# Antibody variants against a Bacillales minor capsid protein

The target is a minor capsid protein from Bacillales, or possibly one domain of it. The site is a largely acidic surface formed mainly by a helix near the N-terminus and the loop that follows.

Target sequence: MPSDFIDDMANHLEAKFTLFDSFSVDVLPEDLNAITIRRTPAAPLERYLDDSRDWIIAFQILVKHQNQGQAIDTMNQLTIYLDELGPNAVTSADGSYQFIKSEIYTMPLLVEKDSRGSYIYSALFNATITKN

Starting antibody Fv: VH: EVQLVQSGAEVKKPGASVKVSCKASGYTYKIRIIHWVRQAPGQGLEWIGGIRIRTGRAKYRRKFQGRVTMTADTSTSTVYMELSSLRSEDTAVYYCTRLGYGKSSKRKDYWGQGTLVTVSS VL: DVQVTQSPSSLSASVGDRVTITCRSSQSLEDSDGDIYLSWYLHKPGKAPQLLIYGASDRASGVPDRFSGSGSGTDFTLTISSLQPEDFATYYCLQTLNLPYTFGQGTKVEIK

Every structure and binding outcome described here is predicted by computation rather than measured. Antibody residues are marked HC (heavy chain) or LC (light chain), unmarked residues belong to the target, and numbering runs sequentially along each chain.

At the outset, HC arginines pair with Asp4, Asp7, Asp8 and Glu14, while LC aspartates surround Lys16. Each variant is made from the baseline, the best design so far, and compared with it.

1. What does HC D109N do in CDR-H3? The modelled interaction gets stronger, and this variant becomes the baseline. Neither residue makes steady contact with the target, but HC Arg98 gains a salt bridge to Glu14, and the loop adds hydrogen bonds to Asn11 and Ala15. Removing a negative charge may free that arginine to engage the target.

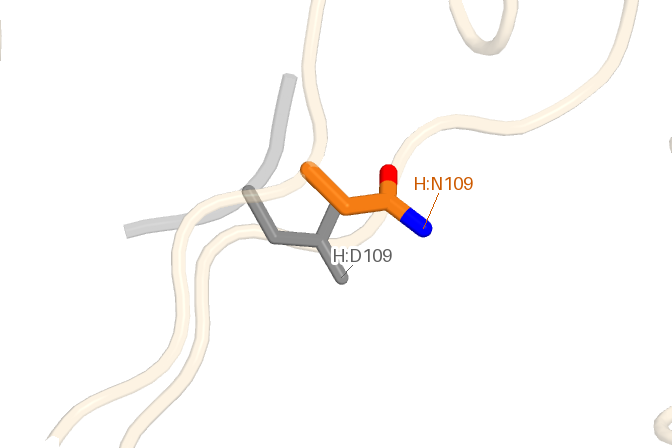
HC D109N is shown with the old side chain gray and the new one orange; target residues, blue in close-ups, are too distant to appear. Only one of the repeated predictions is pictured each time, with dashes for its possible hydrogen bonds; the text follows the consensus of the predictions, so the two can differ.

2. How does HC G102I fare in the same loop? Predicted affinity falls, so the glycine stays. Glycine only grazes Ala15, and isoleucine only grazes Glu14, while neighbouring HC Tyr101 loses its hydrogen bond and packing with Asn11. A branched side chain may disturb a loop shape that glycine permits.

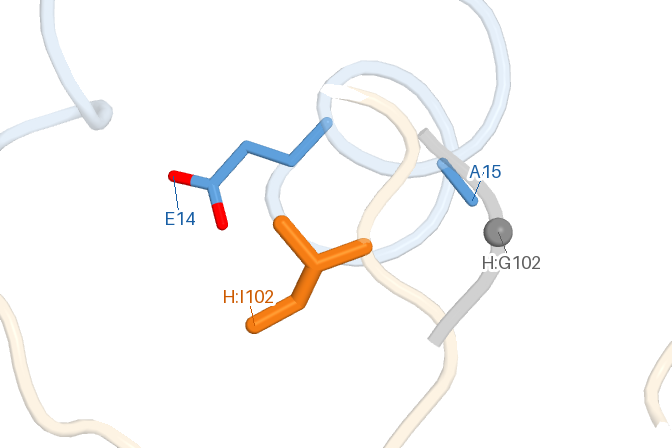
HC G102I is shown with target Glu14 and Ala15.

3. What follows from LC D31E in CDR-L1? This variant is expected to be a much weaker binder and is set aside. The aspartate forms a salt bridge with Lys16; with glutamate, the complex cannot be modelled reliably. Since the charge is unchanged, side-chain length may matter, though there are no trustworthy new contacts to confirm it.

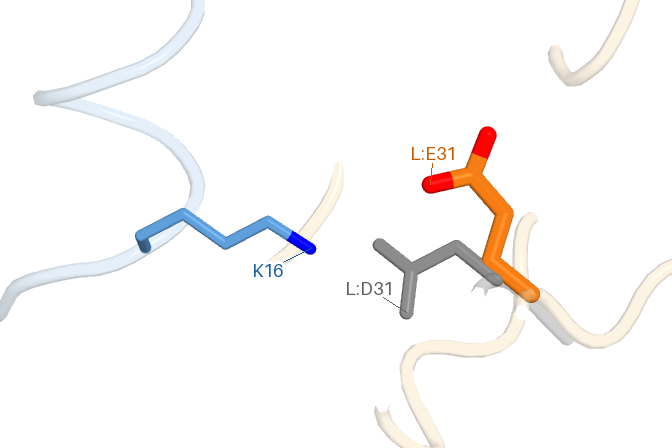
LC D31E is shown with target Lys16.

4. What happens when HC R57K in CDR-H2 accompanies HC Y101I in CDR-H3? Predicted affinity rises sharply, and both substitutions enter the baseline. Lysine gives up the arginine's contacts with Met1 and Ser3, keeps the salt bridge to Asp4 and adds one to Asp94. Isoleucine loses the tyrosine's hold on Asn11 and merely brushes Glu14 and Ala15. HC Arg98 also switches from Glu14 to Ser22. Better charge pairing or an easier loop fit could be responsible, but neither substitution can be credited alone.

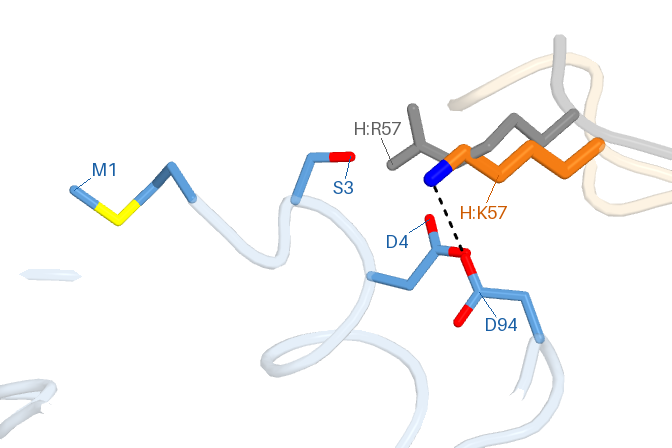
HC R57K is shown with target Met1, Ser3, Asp4 and Asp94.

5. Does HC I33E suit CDR-H1? It is predicted to be beneficial and is carried forward. Isoleucine scarcely reaches Asn11, whereas glutamate forms a hydrogen bond with it. Giving that amide a polar partner plausibly outweighs the cost of bringing an acid toward an acidic surface, although packing shifts elsewhere too.

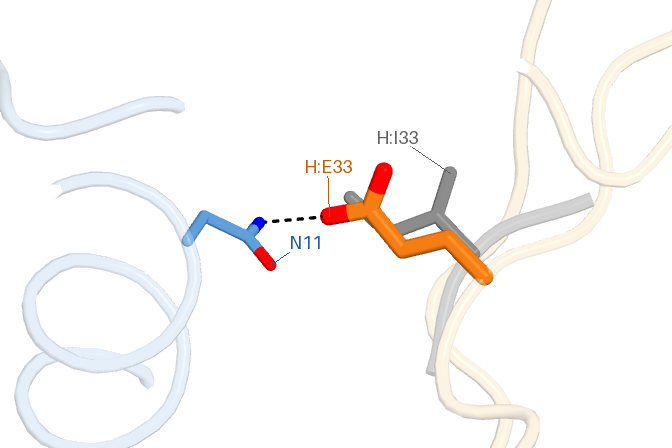
HC I33E is shown with target Asn11.

6. What comes of HC K108S in CDR-H3? Predicted affinity is about the same, and the baseline stands. The lysine's salt bridge to Glu14 disappears, leaving serine in slight contact with Ser22. HC Arg98 moves from Ser22 to pair with Glu14, which may compensate.

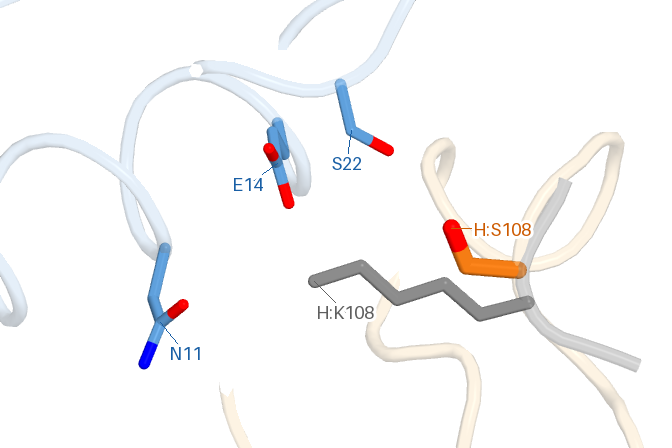
HC K108S is shown with target Asn11, Glu14 and Ser22.

7. How do HC R54W in CDR-H2 and LC D33W in CDR-L1 fare together? The modelled interaction gets weaker, and neither is kept. HC Arg54 pairs with Asp7, hydrogen-bonds to the Ser3 backbone and rests against Val25; tryptophan there finds no lasting contact. LC Trp33 lies against Lys16 and Tyr81 but lacks the aspartate's salt bridge to Lys16. Either lost charge pair could contribute.

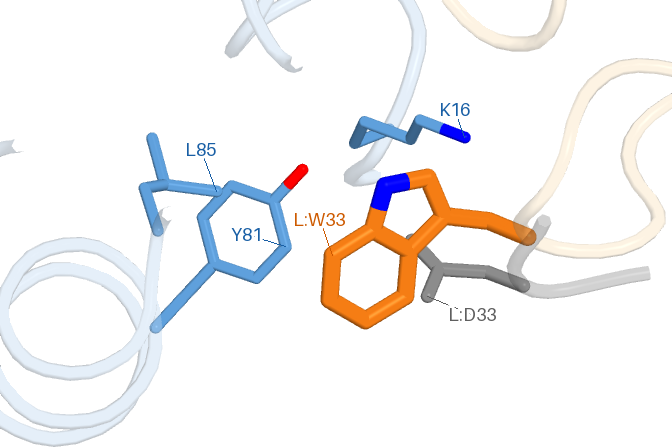
LC D33W is shown with target Lys16, Tyr81 and Leu85.

8. What does HC Y29S do in CDR-H1? It is predicted to be neutral, leaving the baseline unchanged. Tyrosine packs against Ser24 and Pro29 and hydrogen-bonds to target Asp31, whereas serine only skims the first two. New packing by HC Lys30 against Ser22 and Pro29 might offset the loss, or the ring may contribute little.

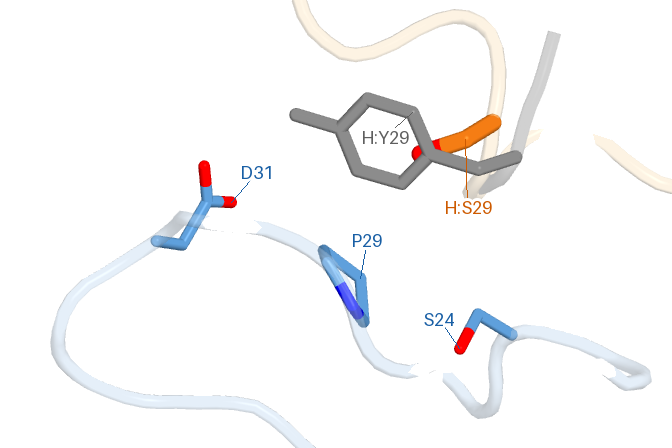
HC Y29S is shown with target Ser24, Pro29 and Asp31.

9. And HC Y29N at the same position? Predicted affinity again holds steady, and tyrosine remains. Asparagine likewise loses the hydrogen bond and hardly meets Ser24 or Pro29, this time with no gains elsewhere. The simpler reading of both variants is that the tyrosine's contacts add little.

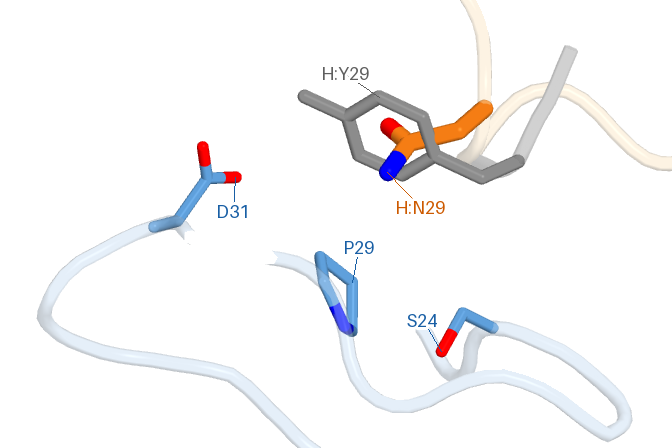
HC Y29N is shown with target Ser24, Pro29 and Asp31.

10. What if HC R54L is paired with HC K103D in CDR-H3? The pair is predicted to be strongly deleterious and is dropped. In the baseline, HC Arg54 pairs with Asp7, while HC Lys103 lies along Ala15, Lys16 and Phe17. The variant yields no dependable binding arrangement. Removing two positive charges and adding a negative one probably suits this acidic site poorly, but the effects cannot be separated.

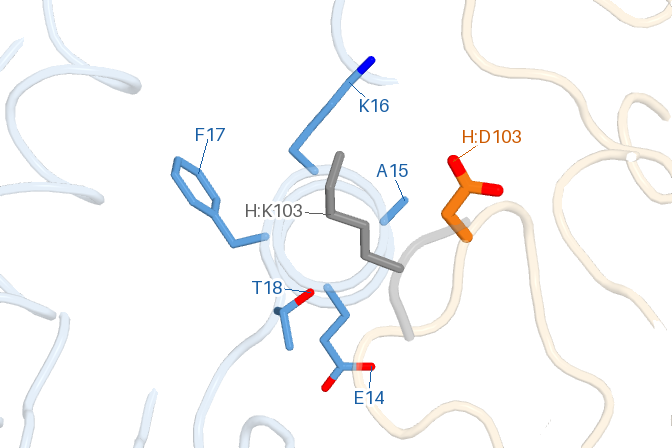
HC K103D is shown with target Glu14 through Thr18.

11. How does LC D33Q compare? The modelled interaction is about as strong as before, so the baseline stays. Glutamine trades the salt bridge to Lys16 for hydrogen bonds to Lys16 and Tyr81, and packs against that tyrosine. A neutral polar group seems sufficient here, perhaps because LC Asp31 and LC Asp35 still supply charge.

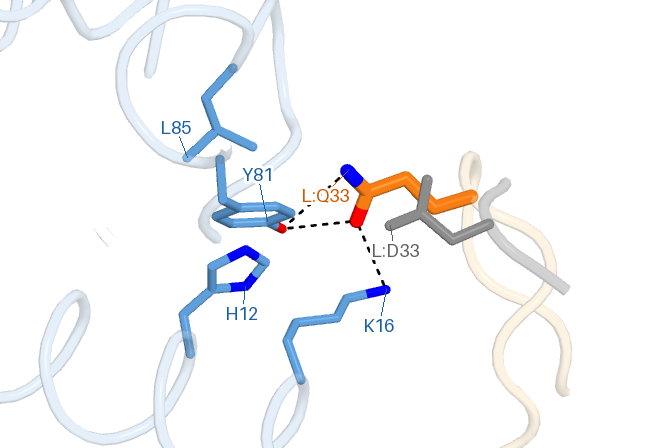
LC D33Q is shown with target His12, Lys16, Tyr81 and Leu85.

12. What results from combining HC K103G and HC K108F? Predicted affinity falls steeply, and both lysines are retained. Glycine loses the packing along Ala15 to Phe17 and the backbone hydrogen bond to Ala15. Phenylalanine loses the Glu14 salt bridge and makes no steady contact. HC Ile101 gains packing on the helix, apparently too little to compensate, and this variant does not show which substitution costs more.

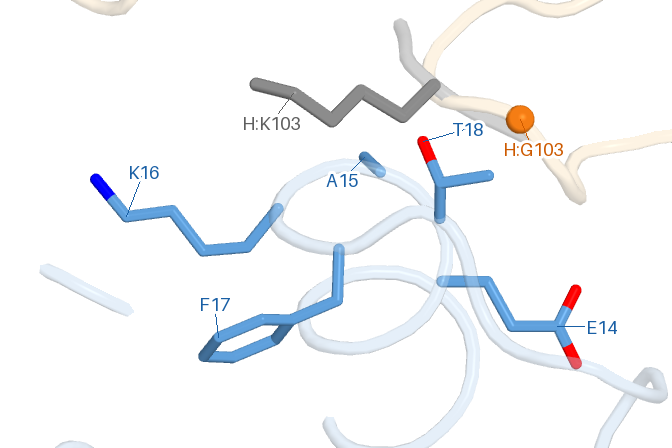
HC K103G is shown with target Glu14 through Thr18.

13. Does HC S104K suit CDR-H3? The variant is expected to be a weaker binder and is not adopted. Lysine keeps the serine's backbone hydrogen bond and packing with Glu14 and adds a salt bridge to it, but HC Lys108 loses its own. The lysines may compete for one carboxylate, crowding positive charge without a net gain in pairing.

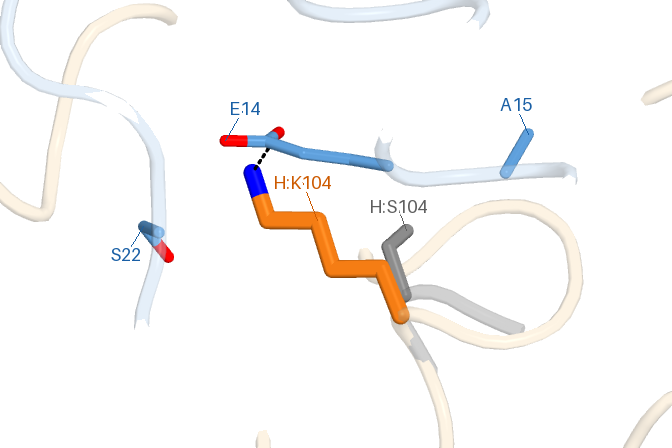
HC S104K is shown with target Glu14, Ala15 and Ser22.

14. What about HC K30T in CDR-H1 together with HC K103G? The modelled interaction gets much weaker, and the baseline holds. Threonine rests against Ser22 but forfeits the lysine's salt bridges to target Asp21 and Asp31. Glycine retains only a glancing contact with Ala15, and neighbouring HC Ser104 shifts from Glu14 to Ala15. Losses in both loops may add up.

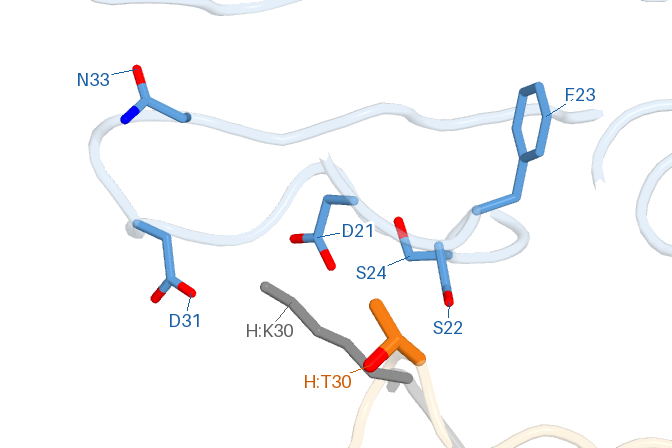
HC K30T is shown with target Asp21 through Ser24, Asp31 and Asn33.

15. What does HC K103G do alone? It is predicted to be deleterious, so lysine stays. The backbone hydrogen bond to Ala15 survives, but packing along Ala15 to Phe17 goes, and HC Arg107 loses hold of Phe20. The lysine side chain probably helps seat the loop. The decline is smaller than in variants 12 and 14, suggesting that their second substitutions add a cost alongside this glycine.

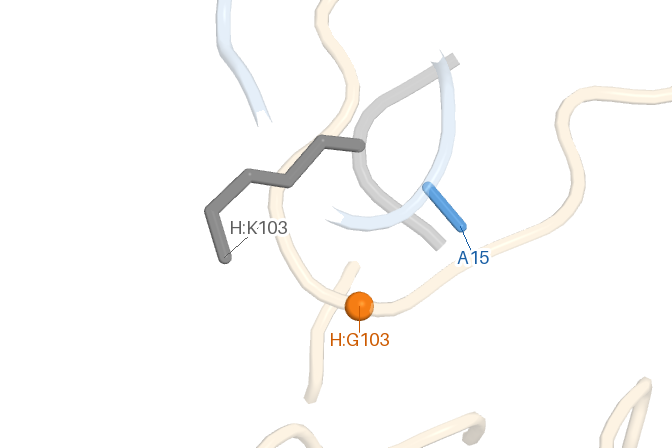
HC K103G is shown with target Ala15, with the old binder laid onto the new pose.

16. How do HC R54I and the CDR-H3 substitution HC K106Q fare together? Predicted affinity falls a long way, and neither is kept. Isoleucine preserves packing against Val25 but loses the arginine's bonds to Asp7 and Ser3. HC Lys106 only brushes Thr18, and glutamine there has no stable contact. The contacts point toward the lost arginine, though both substitutions remove positive charge and neither is isolated.

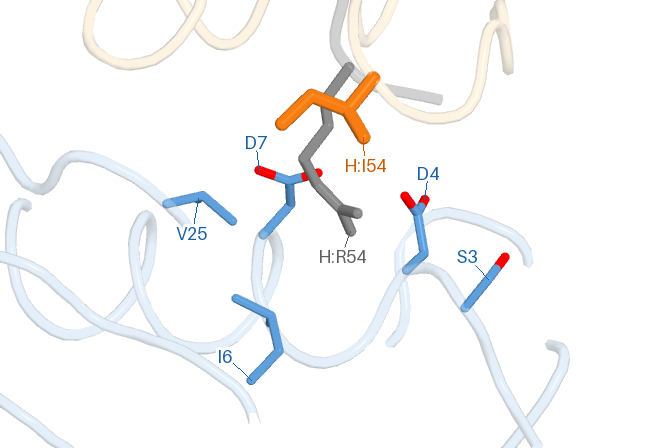
HC R54I is shown with target Ser3, Asp4, Ile6, Asp7 and Val25.

The best design overall is variant 5, which carries HC I33E, R57K, Y101I and D109N and is expected to be a much stronger binder than the starting antibody.

Final sequence: VH: EVQLVQSGAEVKKPGASVKVSCKASGYTYKIREIHWVRQAPGQGLEWIGGIRIRTGKAKYRRKFQGRVTMTADTSTSTVYMELSSLRSEDTAVYYCTRLGIGKSSKRKNYWGQGTLVTVSS VL: DVQVTQSPSSLSASVGDRVTITCRSSQSLEDSDGDIYLSWYLHKPGKAPQLLIYGASDRASGVPDRFSGSGSGTDFTLTISSLQPEDFATYYCLQTLNLPYTFGQGTKVEIK

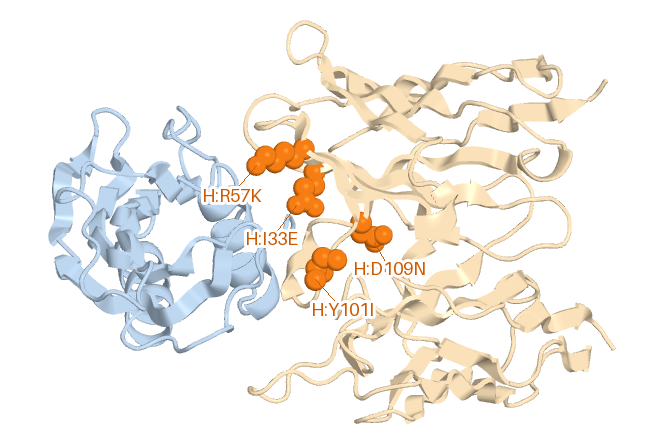
The whole final complex is shown with the target pale blue, the binder pale orange and the side chains that differ from the start as orange spheres.

What, then, does this target want from a binder? The predictions favor basic HC side chains facing its acids: HC Arg52 and HC Arg54 at Asp4, Asp7 and Asp8, HC Lys57 at Asp94, HC Arg32 at Glu14, and HC Lys30 at target Asp21 and Asp31. They also favor HC Glu33 as a polar partner for Asn11, the long side chain of HC Lys103 along Ala15 to Phe17, and an acidic LC patch around Lys16, especially the short LC Asp31. Neutral asparagine is preferred to aspartate at HC 109, while HC Lys57 and HC Ile101 are supported only as a pair.

There is room for serine or asparagine at HC 29, serine at HC 108 and glutamine at LC 33. The predictions argue against isoleucine at HC 102, glycine at HC 103, glutamate at LC 31 and a competing lysine at HC 104. Hydrophobic replacements for HC Arg54 also look unfavorable, though each comes with a second substitution. Overall, the models favor charges that each have a partner within reach, on loops that keep their fit to the target.